User: The residue that catches my eye on this target is a tryptophan, the only one in the chain, lying on a helix beside a proline-containing loop. The target is the acid stress chaperone HdeA from Rhodospirillales, and the binder is a nanobody. Here are the two chains I'm starting from.
Target: MSKSIVTRLAAAALVTGSVLGTAGLAAAQDMNAMYSQYHQAIRAAEVCRDMKLDPATWSKVSTYIDQKINYEIPAGQRLTLIEAAKTDTRVLVEKKGCDSEDVGALLGLYDSELASL
Starting binder: QVQLQESGGGLVQPGGSLRLSCIASGRLSDFEIAGWFRQVPGKERTFVSGIGIDSGRTYYVNSVKGRFTISRDRAKNTVYLQMNSLKPEDTAVYYCAALSKLIPEVYWGQGTQVTVSS

Folding the sequences together gives this model.
Amino acid sequence: MSKSIVTRLAAAALVTGSVLGTAGLAAAQDMNAMYSQYHQAIRAAEVCRDMKLDPATWSKVSTYIDQKINYEIPAGQRLTLIEAAKTDTRVLVEKKGCDSEDVGALLGLYDSELASL
Amino acid sequence: QVQLQESGGGLVQPGGSLRLSCIASGRLSDFEIAGWFRQVPGKERTFVSGIGIDSGRTYYVNSVKGRFTISRDRAKNTVYLQMNSLKPEDTAVYYCAALSKLIPEVYWGQGTQVTVSS
């Protein structure tokens, strides 16, 4: 279950900005978690706000995420992480609701980094 | 709605070859990446190979490097997986997957069985 990664990495990684001074393997795992977290944020907005990204907005969002990560995640991991993020977020919303602290953190991430693109 | 359809699976002896095809109902240029996953009964699907649709950049897991080749034909809206030097451990259901450029969605096919046995 990746709920602890969503909750802790969402708050810690976004608030502190970067803990990228660690070893390369630890940094790669952090980048995978950040990638998943952005997709969780998008899914939370889709579910909780009936939001749909049009292709132009999605293009800007996906470019922003790729630049922010600044690390090429292998294609298989990207596909896997997106699917897991969508499933984990759906389950989180079903369990705790859109007004919960955990879902609120995801919506806050969307609002602060993705919504204005 | 986009649909992906795999074909080309079958029964083959060790050392043999198969070519899998994945045909998209939409335009392949509408995807950022496509790839193949495989699943053995009772286990989760695992990544096998991927390709960037525009760049043509390919990715492979170590266990298939040198034996499998992924490619795409944008005119035919098809992604291929050429599988050579097949081993019994390659036996699985193979799934095509693709990430849309247009919306944050991953699409999956229904799967095609590959069985490698003597």
């Amino acid at each position: 279950m990746s709920k602890s990664i969503v909750t802790r990495l969402a708050a810690a990684a976004l608030v502190t900005g970067s803990v990228l001074g660690t070893a390369g393997l630890a940094a790669a795992q952090d980048m995978n978690a950040m990638y998943s977290q952005y997709h969780q944020a998008i899914r939370a907005a889709e579910v909780c706000r009936d939001m749909k990204l049009d292709p132009a907005t999605w293009s800007k969002v996906s470019t922003y995420i790729d630049q922010k990560i600044n690390y090429e995640i292998p294609a298989g991991q990207r596909l896997t992480l997106i699917e897991a993020a969508k499933t984990d977020t759906r389950v989180l919303v079903e369990k705790k609701g859109c007004d919960s602290e955990d879902v609120g953190a995801l919506l806050g991430l969307y609002d602060s980094e993705l919504a204005s693109l | 709605q986009v649909q992906l359809q795999e074909s080309g699976g079958g029964l083959v002896q060790p050392g043999g070859s198969l070519r899998l095809s994945c045909i998209a109902s939409g335009r392949l240029s509408d995807f950022e990446i496509a790839g193949w996953f495989r699943q053995v009964p009772g286990k989760e699907r695992t990544f096998v190979s991927g390709i960037g649709i525009d760049s043509g950049r390919t990715y492979y897991v170590n266990s298939v490097k040198g034996r499998f080749t992924i490619s795409r034909d944008r005119a035919k809206n098809t992604v291929y997986l050429q599988m050579n030097s097949l081993k019994p451990e390659d036996t699985a259901v193979y799934y095509c997957a693709a990430l849309s450029k247009l919306i944050p969605e991953v699409y999956w096919g229904q799967g095609t069985q590959v069985t490698v046995s003597s």
What does that tryptophan face?

Expert: Numbering runs straight along each chain as shown, so it is the target's Trp58. The binder's third loop, CDR3, lies over it: Pro104 rests on Trp58 and Leu53, Leu102 on Pro55, and the backbone of Lys101 hydrogen-bonds to Trp58. Nearby, binder Leu99 and Val106 cover Ile82, and Val106 also reaches Leu79. The other side of the site, around target Pro74, Ala75, Arg78 and Leu79, meets CDR1 and CDR2. Everything here about structure or binding is a model's reasonable guess, not a laboratory measurement. Each variant is built on the best design so far, the incumbent.

User: Start with CDR1, then. Binder Ile33 sits against target Ala75, Arg78 and Leu79. What happens with valine in place of Ile33?

Expert: The substitution is predicted to be tolerated, with binding about level, and the incumbent stays as it is. Val33 still covers Ala75 and Leu79 but no longer reaches Arg78. Valine is slightly smaller and equally greasy, which probably explains why so little changes.

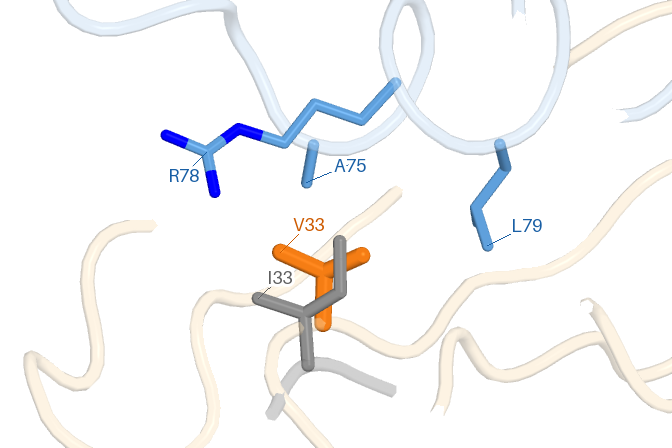
Close-up of valine in place of Ile33, with the old side chain gray, the new one orange and target residues Ala75, Arg78 and Leu79 blue. The close-ups each come from a single predicted structure, whose polar contacts are dashed; some don't hold up in repeat predictions, and the text doesn't count them.

User: Now two CDR3 substitutions together: valine in place of Leu102, which touches target Pro55, and tyrosine in place of Val106, which touches target Leu79 and Ile82.

Expert: That variant is computed to be strongly unfavorable, so it is set aside. The model finds no binding arrangement it trusts, which leaves no new contacts to read. Tyrosine is much larger than valine and may not fit at 106, but the pair cannot say which substitution does the harm.

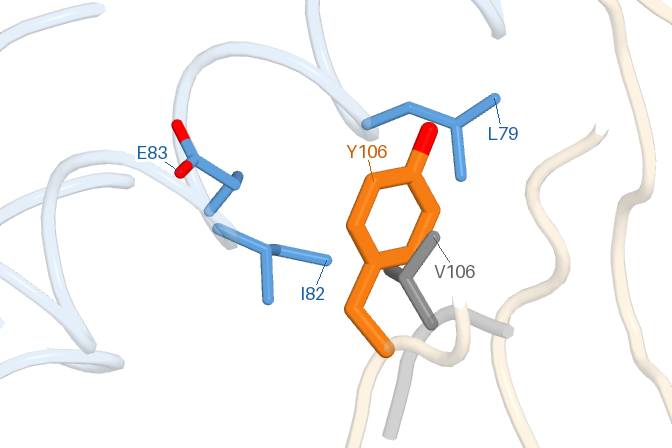
Close-up of tyrosine in place of Val106, with target residues Leu79, Ile82 and Glu83.

User: What about CDR2? Gly50 only grazes target Ala75. Suppose leucine goes in place of Gly50.

Expert: The predicted effect is negative, and plainly so; Gly50 stays. Again the model gives no dependable placement. A likely reason is size: leucine brings a bulky side chain to a spot where glycine has none.

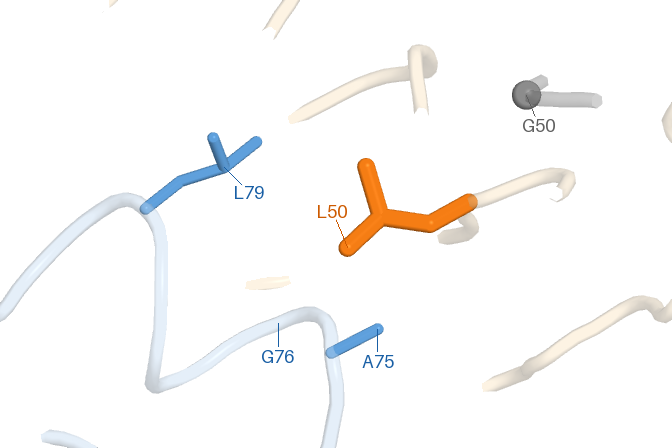
Close-up of leucine in place of Gly50, with target residues Ala75, Gly76 and Leu79.

User: Back to position 33, with a charge this time: lysine in place of Ile33, together with valine in place of Ile103. Ile33 has the contacts you described, and Ile103 lightly touches target Leu53 and Trp58.

Expert: This variant is predicted to bind far worse, and the incumbent is unchanged. No reliable interface is modelled. Lysine would put a positive charge where Ile33 meets Arg78, also positive, so repulsion is a reasonable suspicion, though the pair leaves it unproven.

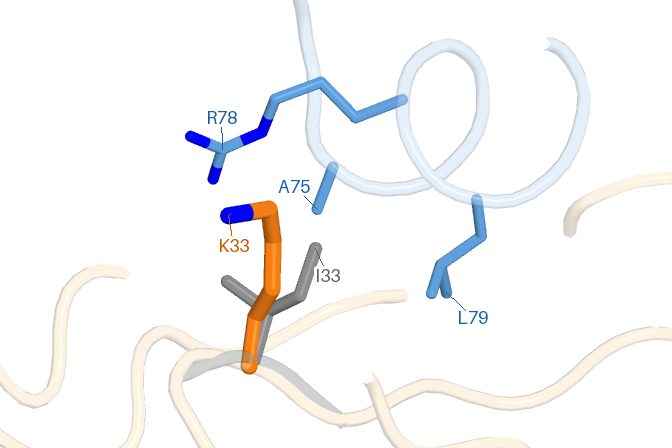
Close-up of lysine in place of Ile33, laid onto the earlier design's pose, with target residues Ala75, Arg78 and Leu79.

User: Can we separate the earlier pair? Take valine in place of Leu102 alone, leaving Val106 untouched. Leu102 is the residue on target Pro55.

Expert: Alone, it is still predicted to be damaging, though less severely than the pair was, and Leu102 is kept. The model loses confidence in how the binder sits. Valine's shorter side chain probably covers Pro55 less well.

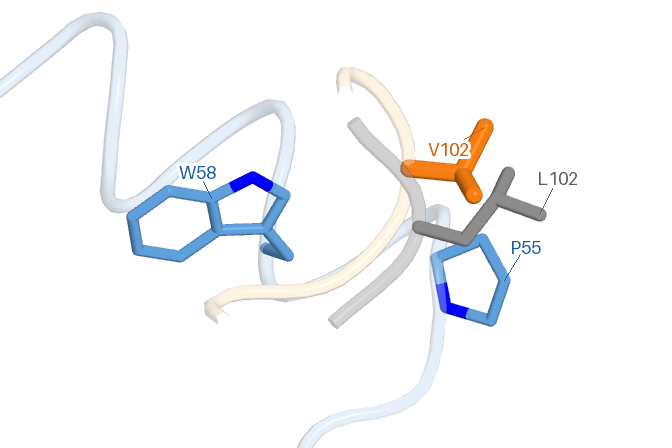
Close-up of valine in place of Leu102, with target residues Pro55 and Trp58.

User: Next, a large aromatic: tryptophan in place of Ile33, against target Ala75, Arg78 and Leu79, combined with valine in place of Ser100, which makes slight contact with target Trp58.

Expert: The pair is computed to be highly unfavorable, and neither substitution is carried forward. There is no trustworthy pose to describe. Tryptophan may simply be too big for the space that isoleucine fills, but Val100 could share the blame.

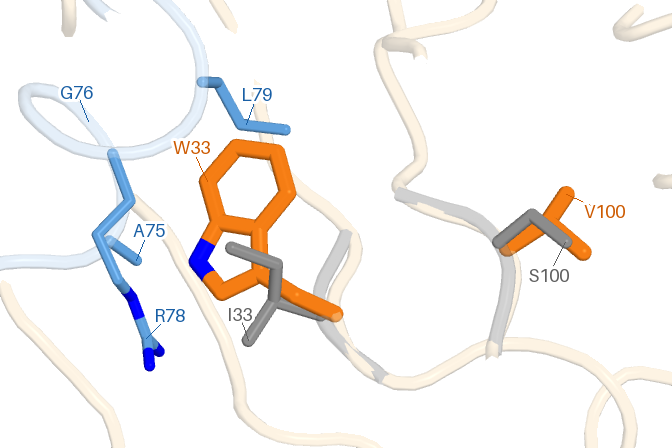
Close-up of tryptophan in place of Ile33 and valine in place of Ser100, laid onto the earlier design's pose, with target residues Ala75, Gly76, Arg78 and Leu79.

User: Let's try valine at two other places: in place of Tyr59 and in place of Leu99. Tyr59 lies on target Pro74 and Ala75 and hydrogen-bonds to Glu72, while Leu99 covers target Ile82.

Expert: Together they are predicted to be badly damaging, and the incumbent stands. The modelled interface is not dependable. Valine's side chain cannot hydrogen-bond to Glu72 and offers less surface than either residue it replaces, a plausible cause that cannot be divided between the two positions.

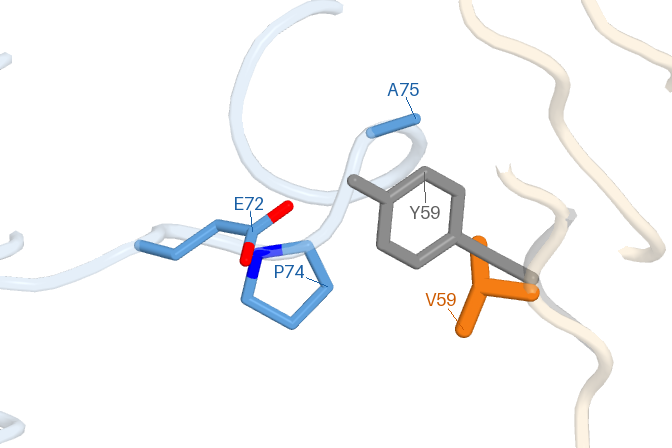
Close-up of valine in place of Tyr59, laid onto the earlier design's pose, with target residues Glu72, Pro74 and Ala75.

User: And a small polar residue there, asparagine in place of Tyr59, as the only substitution? It would give up the same ring over Pro74 and Ala75 and the same link to Glu72.

Expert: This one is predicted to be strongly advantageous, and it becomes the new incumbent. Asn59 still touches Pro74, and its side chain now hydrogen-bonds to the backbone of target Gly76. Elsewhere, the binder's Arg57 loses its salt bridge with Glu72, while the backbone of Ile103 gains a hydrogen bond to Trp58 and Pro104 also reaches Ile42. Asparagine is compact and polar, so it probably suits exposed backbone here better than a large ring does.

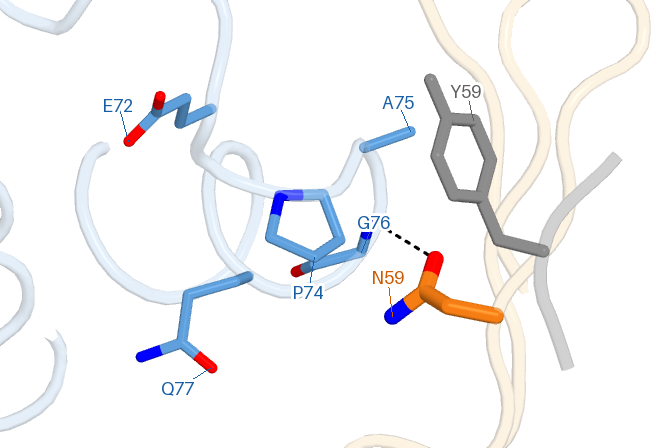
Close-up of asparagine in place of Tyr59, with target residues Glu72, Pro74, Ala75, Gly76 and Gln77.

User: With Asn59 in place, what does valine in place of Ile103 do by itself? Ile103 now has that backbone hydrogen bond to target Trp58.

Expert: Little changes: the substitution is predicted to be tolerated, and the incumbent keeps Ile103. Val103 makes the same backbone hydrogen bond to Trp58. Since the bond does not depend on the side chain, trimming the side chain slightly would be expected to matter little.

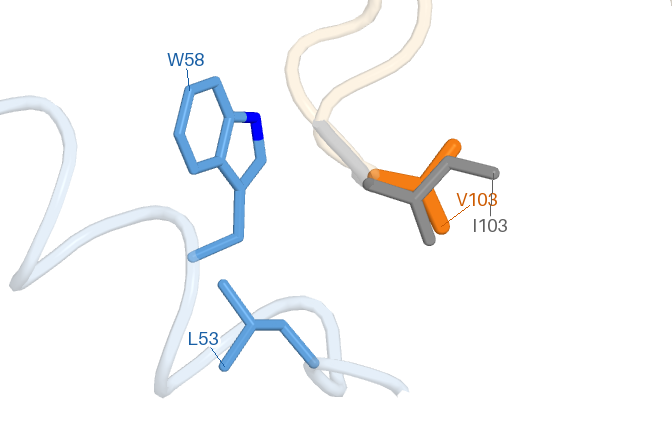
Close-up of valine in place of Ile103, with target residues Leu53 and Trp58.

User: Then another pair: asparagine in place of Glu32, which sits near target Asp66, a residue of the same charge, and tyrosine in place of Val106, which now touches target Leu79, Ile82 and Glu83.

Expert: Binding is predicted to be far worse, so both original residues remain. The model cannot place the variant with confidence. Tyrosine's bulk at 106 is again a fair suspect, but it has a partner here too, so neither substitution can be singled out.

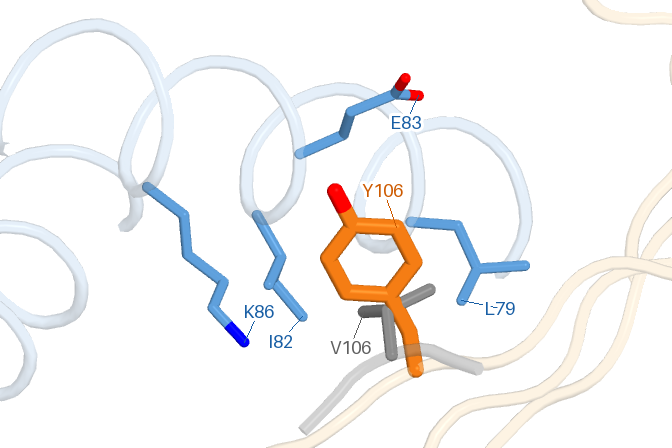
Close-up of tyrosine in place of Val106, with target residues Leu79, Ile82, Glu83 and Lys86.

User: Would a smaller step at that position behave differently? Try leucine in place of Val106 alone, against the same three target residues.

Expert: Even that is computed to be very unfavorable, and Val106 stays. Leu106 keeps Ile82 and Glu83 but loses Leu79. Further along CDR3, the backbone hydrogen bonds from Ser100 and Ile103 to Trp58 disappear, as does the salt bridge between binder Glu105 and target Lys86; the backbone of Pro104 gains a hydrogen bond to Lys86. Leucine is only a little larger than valine, so this spot appears tightly fitted.

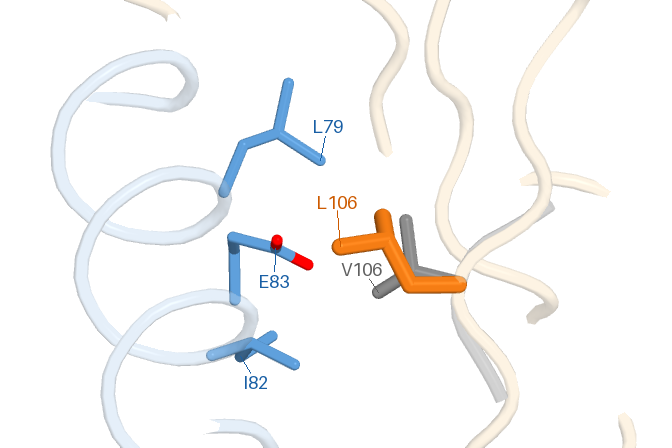
Close-up of leucine in place of Val106, with target residues Leu79, Ile82 and Glu83.

User: Returning to CDR1: aspartate in place of Glu32, near target Asp66, plus methionine in place of Ile33, on target Ala75, Arg78 and Leu79.

Expert: The combination is predicted to be tolerated, with no clear gain or loss, and the incumbent does not change. Asp32 remains near Asp66 and forms a salt bridge with target Arg78, while Met33 keeps all three of Ile33's contacts. Leu99 gains contact with Trp58, but Lys101 loses its backbone hydrogen bond there. Both substitutions preserve the character of the residue, charge in one case and greasiness in the other, which fits the level result.

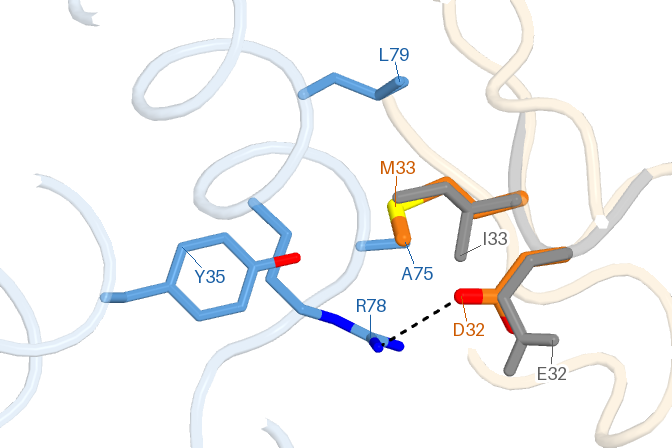
Close-up of methionine in place of Ile33 and aspartate in place of Glu32, with target residues Tyr35, Ala75, Arg78 and Leu79.

User: What if tyrosine returns in place of Asn59, giving up the contact with target Pro74 and the hydrogen bond to Gly76's backbone, while isoleucine goes in place of Val106, on target Leu79, Ile82 and Glu83?

Expert: The predicted effect is strongly negative; Asn59 and Val106 are retained. Tyr59 recovers Glu72, Pro74 and Ala75, and Arg57 regains its salt bridge with Glu72. Ile106 touches the same residues as valine did, yet the backbone hydrogen bonds from Ser100 and Ile103 to Trp58 are gone. Undoing the favorable Asn59 substitution would be expected to cost binding, but how much Ile106 adds to the loss is unknown.

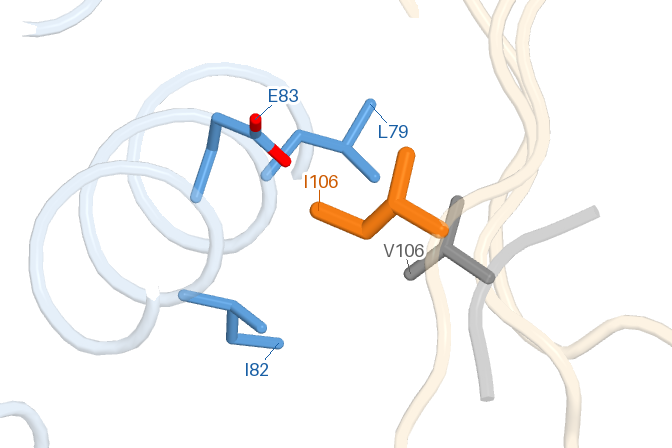
Close-up of isoleucine in place of Val106, with target residues Leu79, Ile82 and Glu83.

User: Now leucine in place of Ile33, on target Ala75, Arg78 and Leu79, with serine in place of Gly50, which lightly touches target Ala75 and Gly76.

Expert: That pair is predicted to bind much worse and goes no further. Leu33 misses Arg78, Ser50 makes only the same light contacts as glycine, and Asn59 loses both Pro74 and its hydrogen bond to Gly76. Serine's added side chain may crowd the neighborhood of Asn59, though Leu33 could equally be involved.

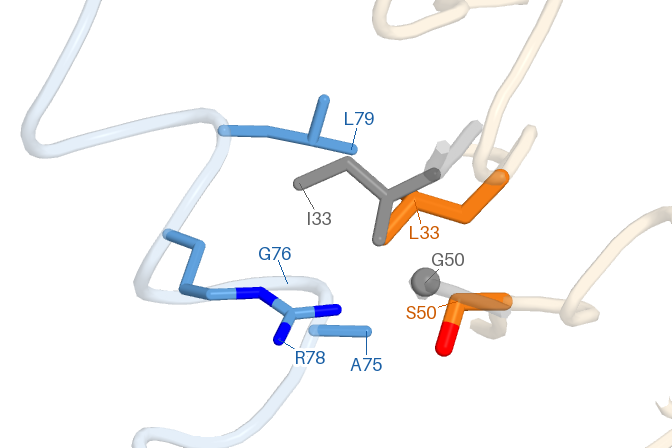
Close-up of leucine in place of Ile33 and serine in place of Gly50, with target residues Ala75, Gly76, Arg78 and Leu79.

User: Does leucine in place of Ile33 fare differently beside valine in place of Leu102, the residue over target Pro55?

Expert: It is still computed to be unfavorable, by a plain margin, so the incumbent holds. Oddly, Leu33 keeps Ala75, Arg78 and Leu79, and Val102 still touches Pro55. The contacts therefore do not explain the loss. Val102 alone was also predicted to be damaging in the earlier incumbent, so it may contribute.

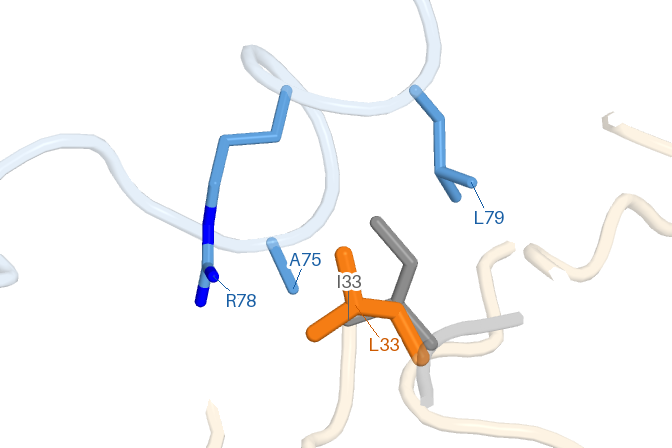
Close-up of leucine in place of Ile33, with target residues Ala75, Arg78 and Leu79.

User: How about the CDR3 backbone? Consider proline in place of Ala98, which lightly touches target Leu79, and glycine in place of Pro104, which covers target Ile42, Leu53 and Trp58.

Expert: Together they are predicted to be severely damaging, and both are dropped. No believable pose emerges. Glycine has no side chain to cover those three greasy residues, a likely part of the problem, but Pro98 is not tested separately.

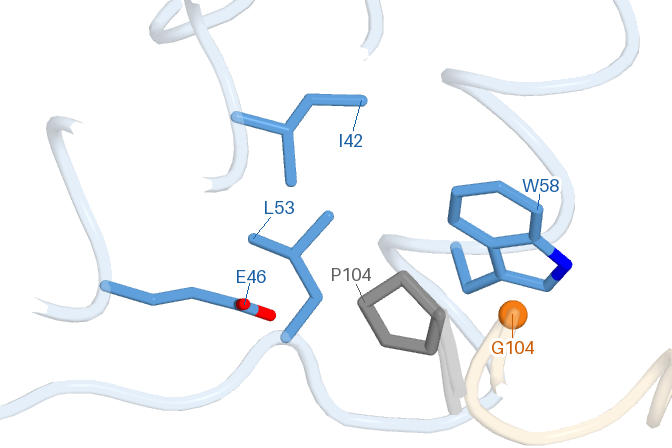
Close-up of glycine in place of Pro104, with target residues Ile42, Glu46, Leu53 and Trp58.

User: Then go large at the same place: tryptophan in place of Pro104, with arginine in place of Ile103, whose backbone hydrogen-bonds to target Trp58.

Expert: This pair, too, is predicted to bind far worse, leaving the incumbent untouched. The whole binder shifts. Trp104 now touches His39, Trp58, Ser62 and Ile82, and its backbone hydrogen-bonds to Arg43, but Arg103 ends up near target Lys52, which carries the same charge. Asn59 loses its hydrogen bond to Gly76. The added bulk probably displaces the loop, although the two substitutions cannot be separated.

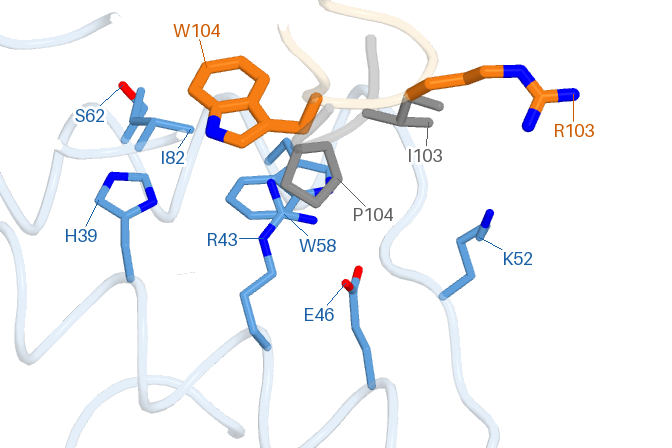
Close-up of tryptophan in place of Pro104 and arginine in place of Ile103, with target residues His39, Arg43, Glu46, Lys52, Trp58, Ser62 and Ile82.

User: Consider two substitutions that keep charge: aspartate in place of Glu32, near target Asp66, and arginine in place of Lys101, whose backbone hydrogen-bonds to target Trp58.

Expert: The pair is predicted to be advantageous, a plain improvement, and both substitutions enter the incumbent. Asp32 stays near Asp66 and gains a salt bridge with Arg78. Arg101 makes only light contact with Pro55 and Trp58. The new salt bridge may help, but it also appeared in the level variant with Met33, so the contacts do not settle where the gain comes from.

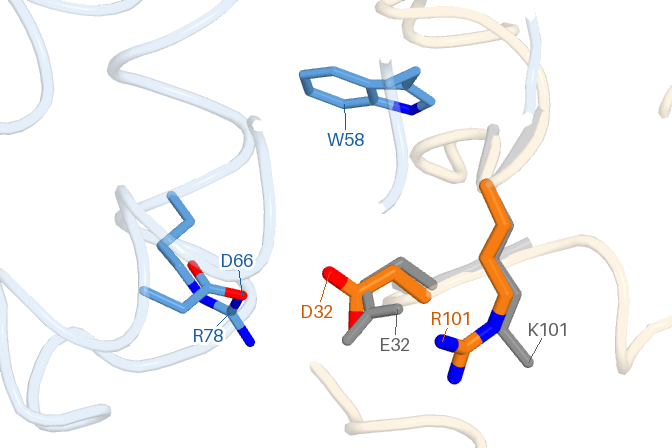
Close-up of aspartate in place of Glu32 and arginine in place of Lys101, with target residues Trp58, Asp66 and Arg78.

User: From that incumbent, reverse the charge: lysine in place of Asp32, which lies near target Asp66 and pairs with Arg78. Add phenylalanine in place of Gly52, which lightly touches target Ala75.

Expert: Binding is predicted to be better again, by a plain step, and both substitutions are carried forward. Lys32 forms a salt bridge with Asp66 and a hydrogen bond to Ser62, though it now sits near the like-charged Arg78. Phe52 covers Pro74, Ala75 and Arg78. Opposite charge at Asp66 and a broad aromatic surface are both plausible contributors, but their shares are not separated.

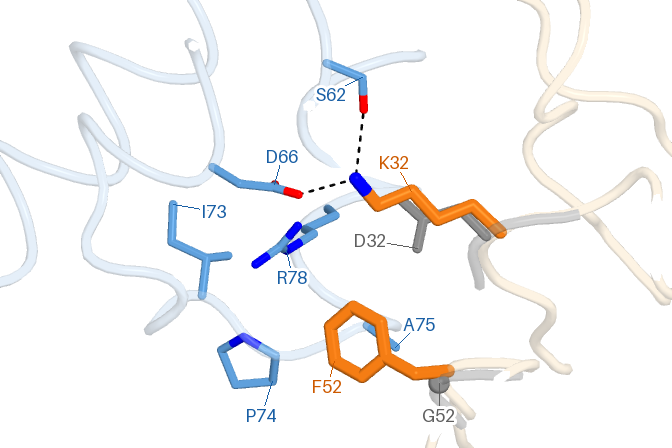
Close-up of lysine in place of Asp32 and phenylalanine in place of Gly52, with target residues Ser62, Asp66, Ile73, Pro74, Ala75 and Arg78.

User: Where does that leave the design overall?

Expert: This last incumbent is the overall best, predicted to bind far better than the start. It carries Lys32, Phe52, Asn59 and Arg101.
Final binder: QVQLQESGGGLVQPGGSLRLSCIASGRLSDFKIAGWFRQVPGKERTFVSGIFIDSGRTNYVNSVKGRFTISRDRAKNTVYLQMNSLKPEDTAVYYCAALSRLIPEVYWGQGTQVTVSS

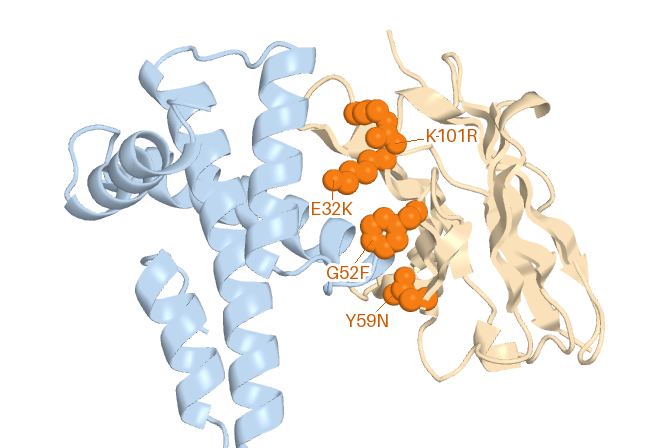
The whole final complex, with the target pale blue, the binder pale orange and the side chains that differ from the start shown as orange spheres.

User: What, then, does this target want from a binder?

Expert: The predictions favor a snug, mostly greasy CDR3 over target Trp58, Pro55 and Ile82. Keep leucine at 102, proline at 104 and above all valine at 106: leucine there is strongly unfavorable alone, and the variants with isoleucine or tyrosine also lose. Position 103 accepts isoleucine or valine, which preserve the backbone link to Trp58. Leu99 covers Ile82, and Glu105 pairs with Lys86; valine at 99 fails only in a pair, and 105 is untested.

Across Ala75, Arg78 and Leu79, position 33 favors a medium-sized greasy side chain. Valine is tolerated, as is methionine alongside Asp32; lysine, tryptophan and leucine appear only in losing pairs, so their own cost is uncertain. Keep glycine at 50, where leucine is damaging.

The clearest single lesson is at 59, where compact, polar asparagine, reaching the backbone near Gly76, is favored over tyrosine. Beside it, an aromatic at 52 looks promising over Pro74 and Ala75, and a positive charge at 32 suits Asp66. Those two arrive together, so their separate value remains open, as does that of arginine at 101. The main things to avoid are extra bulk at 50 or 106 and lost cover over Pro55.